# Nanobody design against the phosphocarrier protein HPr

An exposed leucine on a short helix marks this site on HPr from Oscillospiraceae, with a histidine-bearing loop on one side and polar strands on the other. The binder is a 121-residue nanobody.

Target sequence: MLCTREVTVQVPDGLHHQTAARFIQTANRFTSVVRVVYGDNNVNAKSLLGVLSLSIGAGTRITITADGADAGEALDALEQCLAGA

Starting nanobody: QVQLQESGGGLVQAGGSLRLSCAASGRTDGISAVGWFRQAPGTEREFVAAIAVRTGNTYYADSVKGRFTISIDKAKNTVYLQMNSLKPEDTAVYYCAALRRVSRTGDTEYWGQGTQVTVSS

Predicted starting complex, target first:
């Protein structure tokens, strides 16, 4: 099952540093194929290099896609990673 | 389709320096990020440093910040890791990894075979 969600990155670090580490660790808990889409880029959300390659700062709107049996749960968890305090 | 070859490892005394090189060959167009990871015996592979090729942004693990510097020479398709103020806990096999964007819908990660760094007290 393919699920799609637009998320604004509200954490001050953006998708860098500790937030990026937590994000990919969270994504790796799920069996779905998870991707981050930003502009012309589409990267594996389970890859630290992939996530860092996007250079996503705070306030950026991104799309997260998940395809699999746990897709909805994956998107819920990943959105929470990017929420402000 | 991308081959990564690490070099520059070796034995060094604590406080010393080494520079690792990661030379990329093959289809190197579209490499979007390069990073260094390390693994000591009995531990999990851990992130060390990365550079996003398009922006030049660099990222470091807290344990190496201020001591290690990642850089890239695009003309030589080579990424470097300058390691200063080395400590015995930096002893590990260091692996280079590169992310290549295959298309607008995907990417592929490539890994080198690793180079041993040993820091003696």
């Amino acid at each position: 099952m393919l699920c799609t969600r637009e998320v604004t990155v509200q954490v001050p670090d953006g998708l860098h540093h500790q937030t990026a580490a937590r994000f990919i660790q969270t994504a790796n808990r799920f069996t779905s194929v998870v991707r981050v889409v930003y502009g012309d880029n589409n990267v594996n959300a389970k890859s630290l290099l992939g996530v860092l390659s996007l250079s996503i700062g705070a306030g950026t709107r991104i799309t997260i896609t998940a395809d699999g049996a746990d897709a909805g749960e994956a998107l819920d968890a990943l959105e929470q990673c990017l929420a402000g305090a | 389709q991308v081959q990564l070859q690490e070099s520059g490892g070796g034995l060094v005394q604590a406080g010393g320096s080494l520079r690792l090189s990661c030379a990329a060959s093959g289809r190197t167009d579209g490499i979007s990020a390069v990073g260094w990871f390390r693994q000591a015996p009995g531990t999990e592979r851990e992130f060390v440093a990365a550079i996003a090729v398009r922006t030049g942004n660099t990222y470091y693990a807290d344990s190496v910040k201020g001591r290690f510097t990642i850089s890239i020479d695009k003309a030589k398709n080579t990424v470097y890791l300058q390691m200063n103020s080395l400590k015995p806990e930096d002893t590990a096999v260091y692996y280079c990894a590169a992310l290549r964007r295959v298309s607008r819908t995907g990417d592929t990660e490539y890994w080198g075979q690793g180079t041993q760094v040993t820091v003696s007290s």

All structures and binding effects here are computed estimates that only experiments could confirm. Numbering runs sequentially along each chain, without an antibody numbering scheme. Every replacement is in the nanobody, and each step is compared with the parent sequence, the best design up to that point.

## 1. Y59K/D107N

Y59K/D107N is predicted to be severely damaging, and the parent stays. In the parent, Tyr59 in CDR2 lies against the target's His16, His17 and Leu52, while Asp107 in CDR3 forms a salt bridge with target Arg35. Lysine removes the ring and asparagine the charge. The variant has no reliable pose, and either loss could be responsible.

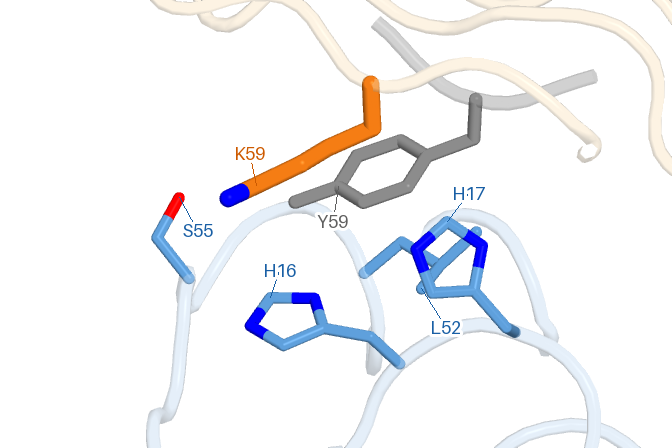
Y59K near target His16, His17 and Leu52, with the old side chain gray, the new one orange and target residues blue. Throughout, dashed lines are the polar contacts of just the one model drawn; only those that persist from model to model count as bonds in the text.

## 2. R101L

R101L in CDR3 is computed to be favorable and enters the parent sequence. Arginine hydrogen-bonds to target Asn41, whereas leucine rests against both Asn41 and Val43. Binder Leu99 also reaches target Gly50, although binder Thr55 loses its hydrogen bond to target Ser55. A compact nonpolar side chain seems to suit this strand surface better than a long, charged one.

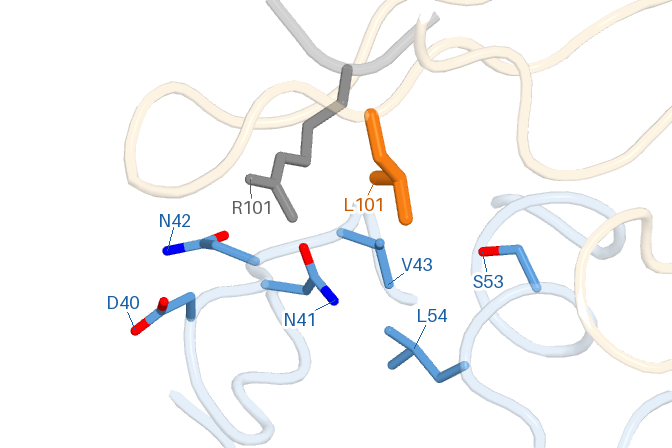
R101L beside target Asn41 and Val43.

## 3. L99F/R104P

The CDR3 pair L99F/R104P is less likely to bind, by the model, and is dropped. Phe99 keeps leucine's contacts with target Leu49 and Gly50 and adds Val43, which binder Leu101 stops touching. Pro104 gives up arginine's salt bridge and backbone hydrogen bond to target Asp40. Those polar losses may outweigh any added packing.

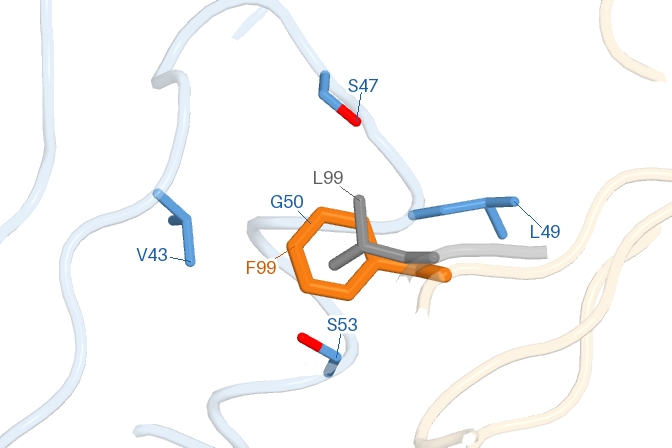
L99F among target Val43, Leu49 and Gly50.

## 4. L101S/D107V

L101S/D107V is predicted to destabilize the complex greatly and is discarded. No dependable pose emerges. Serine offers little to replace Leu101's packing on target Asn41 and Val43, and valine cannot reproduce Asp107's pairing with target Arg35. Weakening both CDR3 contacts together may loosen the loop's hold on the strands.

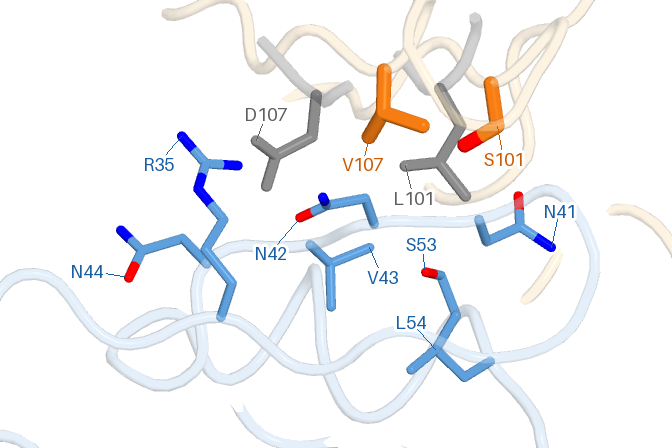
L101S/D107V facing target Arg35, Asn41 and Val43.

## 5. R104L/E109N

The model finds R104L/E109N, both in CDR3, strongly unfavorable, so the parent stands. Leu104 retains the backbone hydrogen bond to target Asp40 but cannot form the salt bridge. The shorter Asn109 loses glutamate's hydrogen bond to target Ser47, and framework Phe37 loses contact with target Leu49. Backbone pairing apparently cannot make up for these combined losses.

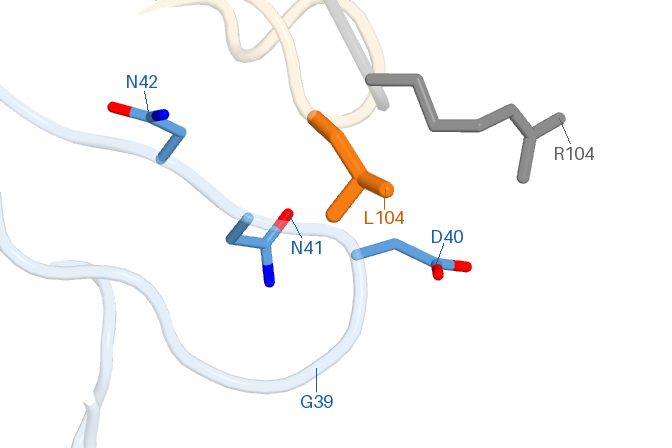
R104L next to target Asp40.

## 6. L101F

L101F is computed to be unfavorable, and leucine is retained. The ring lies against target Asp40 and Asn41, leaving Val43 behind. Binder Thr55 regains its bond to target Ser55, but binder Phe37 comes away from target Leu49. Hydrophobicity alone seems insufficient here, as the larger side chain trades a nonpolar neighbor for a charged one.

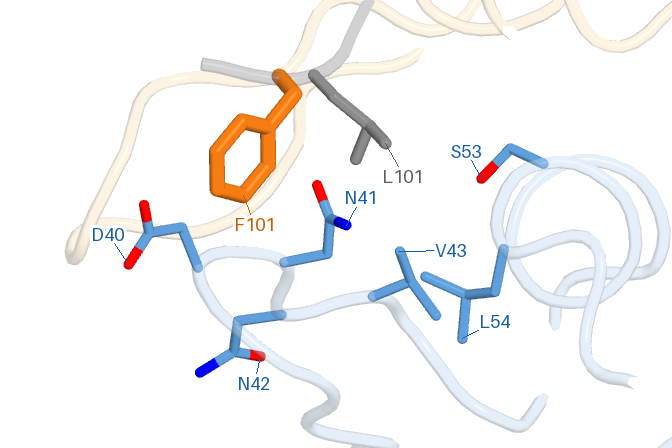
L101F near target Asp40, Asn41 and Val43.

## 7. A33Q/A97Y

With A33Q/A97Y, binding is far less likely, by the model, and neither replacement is kept. In the parent, Ala33 in CDR1 sits against target Leu49 and Ser53, and Ala97 in CDR3 just grazes Leu49. The variant cannot be placed with confidence, plausibly because bulkier side chains fill the space that this leucine needs.

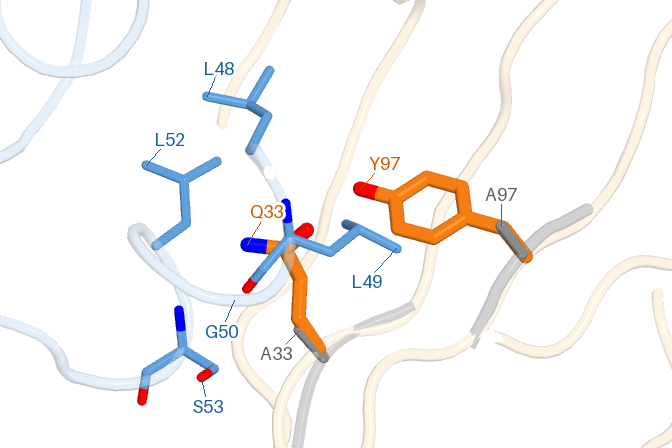
A33Q/A97Y laid onto the parent's pose around target Leu49 and Ser53.

## 8. A97P

A97P is predicted to be tolerated, with no clear gain, and is not adopted. Proline makes fuller contact with target Leu49 than alanine does, while binder Phe37 loses its own contact there. One nonpolar contact appears to substitute for another.

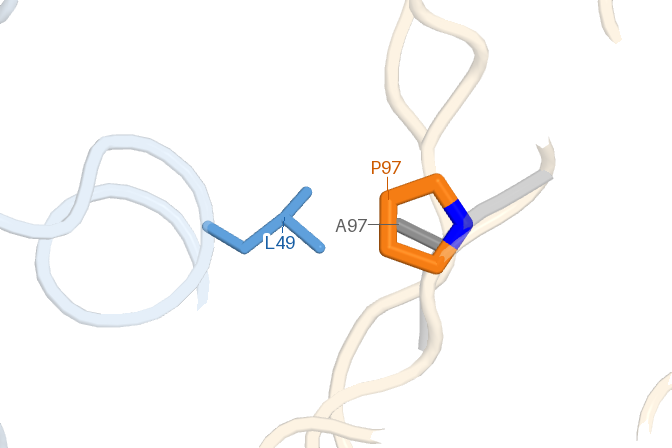
A97P beside target Leu49.

## 9. Y59W/L101D

Y59W/L101D is predicted to be highly damaging and is set aside. Tryptophan is larger and lacks the hydroxyl of Tyr59, which in the parent hydrogen-bonds to target His16. Aspartate puts a charge where Leu101 meets target Val43, close to the acidic Asp40. With no trustworthy pose, either explanation remains possible.

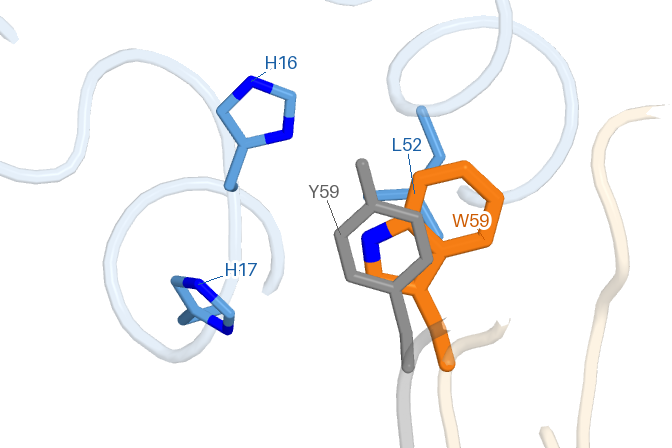
Y59W near target His16, His17 and Leu52.

## 10. L99I/E109H

The parent also holds against L99I/E109H, which is predicted to destabilize the complex. Ile99 still touches target Leu49 but misses Gly50, and binder Phe37 loses Leu49. His109 preserves the hydrogen bond to target Ser47. Poorer packing by the beta-branched isoleucine is one possible cause, and the lost glutamate charge is another.

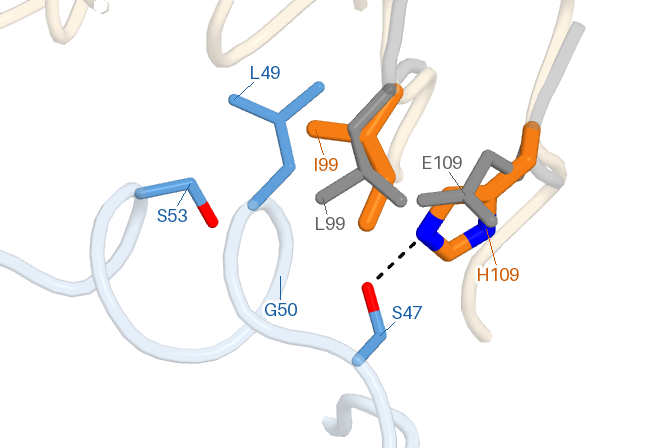
L99I/E109H near target Ser47, Leu49 and Gly50.

## 11. G35N/A50S

G35N/A50S is computed to be very unfavorable and goes no further. The parent's Gly35 in CDR1 and Ala50 in CDR2 both lightly touch target Leu49, and Ala50 also brushes Leu52. The variant yields no convincing pose. Added bulk and polar groups probably suit these leucines poorly.

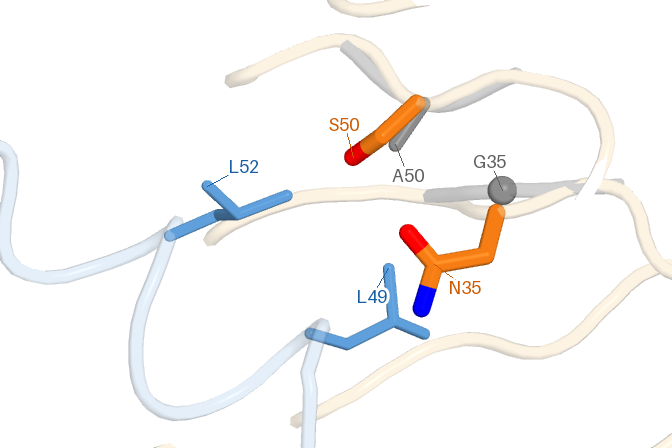
G35N/A50S superimposed on the parent's pose beside target Leu49 and Leu52.

## 12. S103G

S103G in CDR3 leaves predicted binding essentially unchanged, so serine stays. Serine only skims target Asp40 and Asn41, while glycine forms a backbone hydrogen bond with Asn42. Binder Arg104 gains bonds to target Gly39 and Asn42, but binder Leu101 loses target Val43. Extra hydrogen bonds may be offset by lost packing and a more flexible loop.

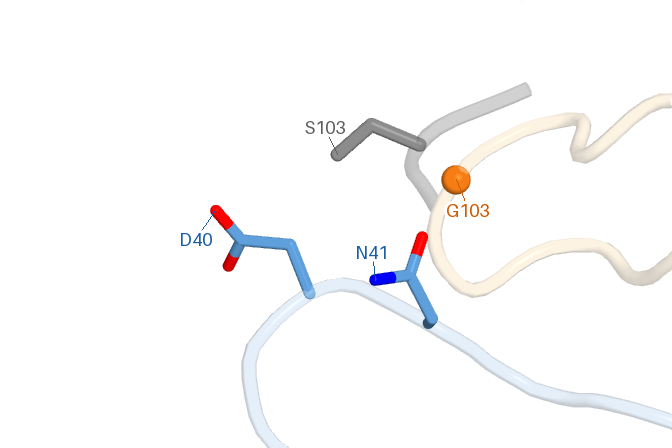
S103G next to target Asp40 and Asn41.

## 13. A52V/T108E

A52V/T108E is predicted to be advantageous, and both replacements pass into the parent sequence. In CDR2, alanine hardly reaches target Leu52 and Ser55, whereas Val52 fits against Leu52 and Ser53. Position 108 in CDR3 has no lasting target contact before or after, and binder Leu101 loses target Val43. Valine's packing is the more visible explanation, but an indirect or electrostatic effect of glutamate cannot be excluded.

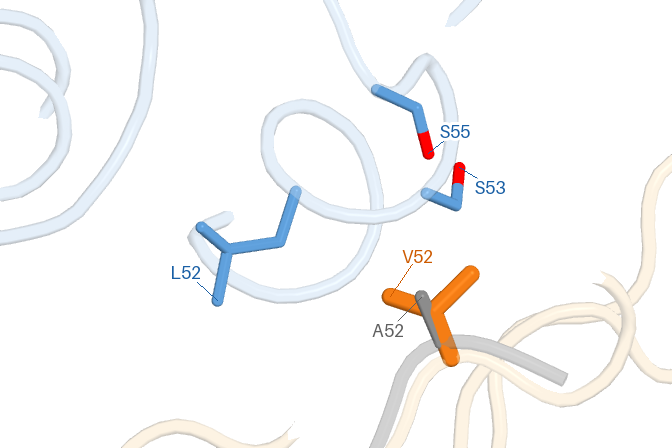
A52V against target Leu52 and Ser53.

## 14. S32A/G106Y

S32A/G106Y is predicted to stabilize the complex, and the pair is carried forward. Position 32 in CDR1 makes only glancing contact with target Ser53 either way. In CDR3, Tyr106 lies against target Arg35 and Asn42, which glycine scarcely touches, and binder Leu101 recovers target Val43. An aromatic ring is a good partner for arginine's flat, charged end, though tyrosine is not tested alone.

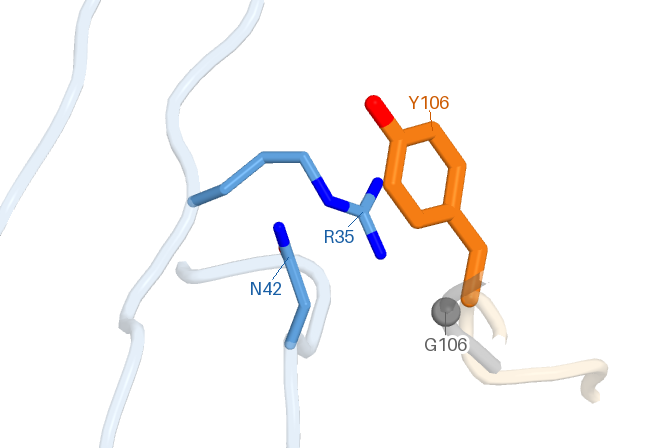
G106Y beside target Arg35 and Asn42.

## 15. Y59N/A97L

Y59N/A97L is much less likely to bind, by the model, and is not retained. Asn59 still touches target Leu52 and bonds to the His17 backbone, but loses tyrosine's packing on both histidines and its bond to His16. Leu97 presses on target Leu49, while the binder's Phe37, Leu99 and Leu101 lose target Leu49, Gly50 and Asn41, respectively. Both the missing ring and crowding around Leu49 could contribute.

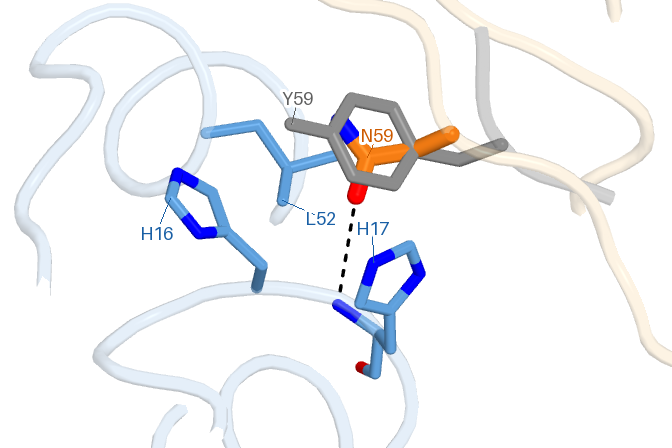
Y59N near target His16, His17 and Leu52.

## 16. L101P/D107S

A large destabilization is predicted for L101P/D107S, and the parent is kept. Pro101 touches target Asn41 but no longer Val43. Ser107 hydrogen-bonds to target Arg35 in place of the salt bridge and loses aspartate's contacts with Val43 and Asn44. The binder's Phe37, Val52 and Tyr106 also lose packing, suggesting that a reshaped CDR3 disturbs the wider interface.

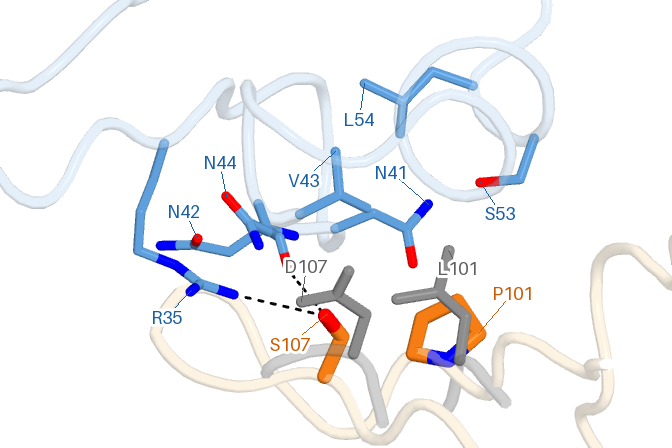
L101P/D107S facing target Arg35, Asn41, Val43 and Asn44.

## 17. Y106N/D107S

Y106N/D107S is computed to be neutral overall and does not replace the parent. Asn106 loses tyrosine's contact with target Asn42 but packs against and hydrogen-bonds to Arg35. Ser107 gives up the salt bridge, yet keeps backbone pairing with target Asn42 and contact with Val43. The salt bridge thus appears dispensable in this setting. Asparagine may compensate, or proline may account for much of the loss in step 16.

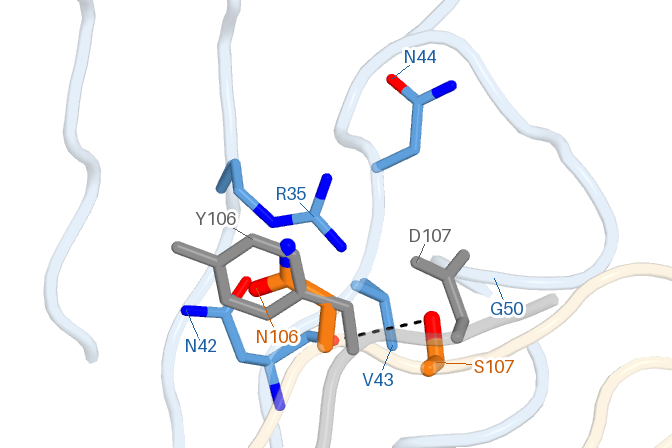
Y106N/D107S near target Arg35, Asn42 and Val43.

## The resulting design

The best design overall carries S32A/A52V/R101L/G106Y/T108E. It is far more likely to bind than the starting nanobody, by the model, and its interface is predicted with confidence.

Final sequence: QVQLQESGGGLVQAGGSLRLSCAASGRTDGIAAVGWFRQAPGTEREFVAAIVVRTGNTYYADSVKGRFTISIDKAKNTVYLQMNSLKPEDTAVYYCAALRLVSRTYDEEYWGQGTQVTVSS

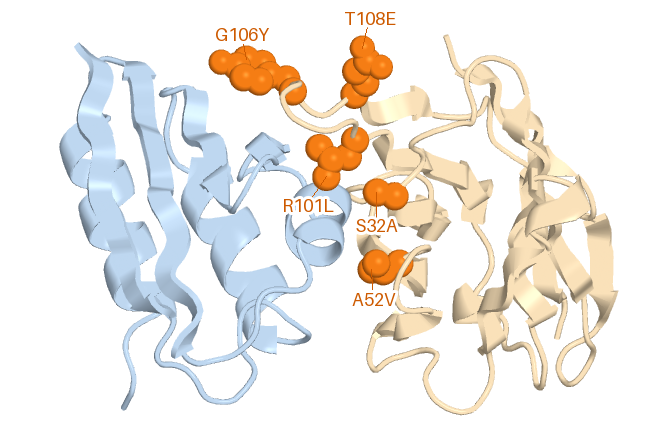
The final complex, with the target pale blue, the binder pale orange and side chains that differ from the start as orange spheres.

## What this target wants from a binder

The predictions favor a close, nonpolar fit around the target's helix. Binder Ala33, Phe37 and Leu99 surround target Leu49, framework Phe47 meets target Leu48, and Val52 covers target Leu52 and Ser53. Small residues at binder positions 33, 35, 50 and 97 appear to leave the necessary room, with proline tolerated at 97. Binder Tyr59 supplies a ring and a hydrogen bond at the target's histidines. Every variant replacing it fares much worse in the model, though each also carries another replacement.

Along the target's strands, the predictions favor leucine at binder position 101 over arginine or phenylalanine, the clearest preference from single replacements. They also support keeping binder Arg104 opposite target Asp40, a hydrogen-bonding side chain at 109 for target Ser47, and backbone pairing with target Asp40 and Asn42. Target Arg35 is served about equally well by binder Tyr106 with Asp107 or Asn106 with Ser107.

The changes to avoid, judging mostly from paired replacements, are added bulk or polarity around target Leu49, loss of binder Tyr59 or Arg104, and giving up Leu101 and Asp107 together.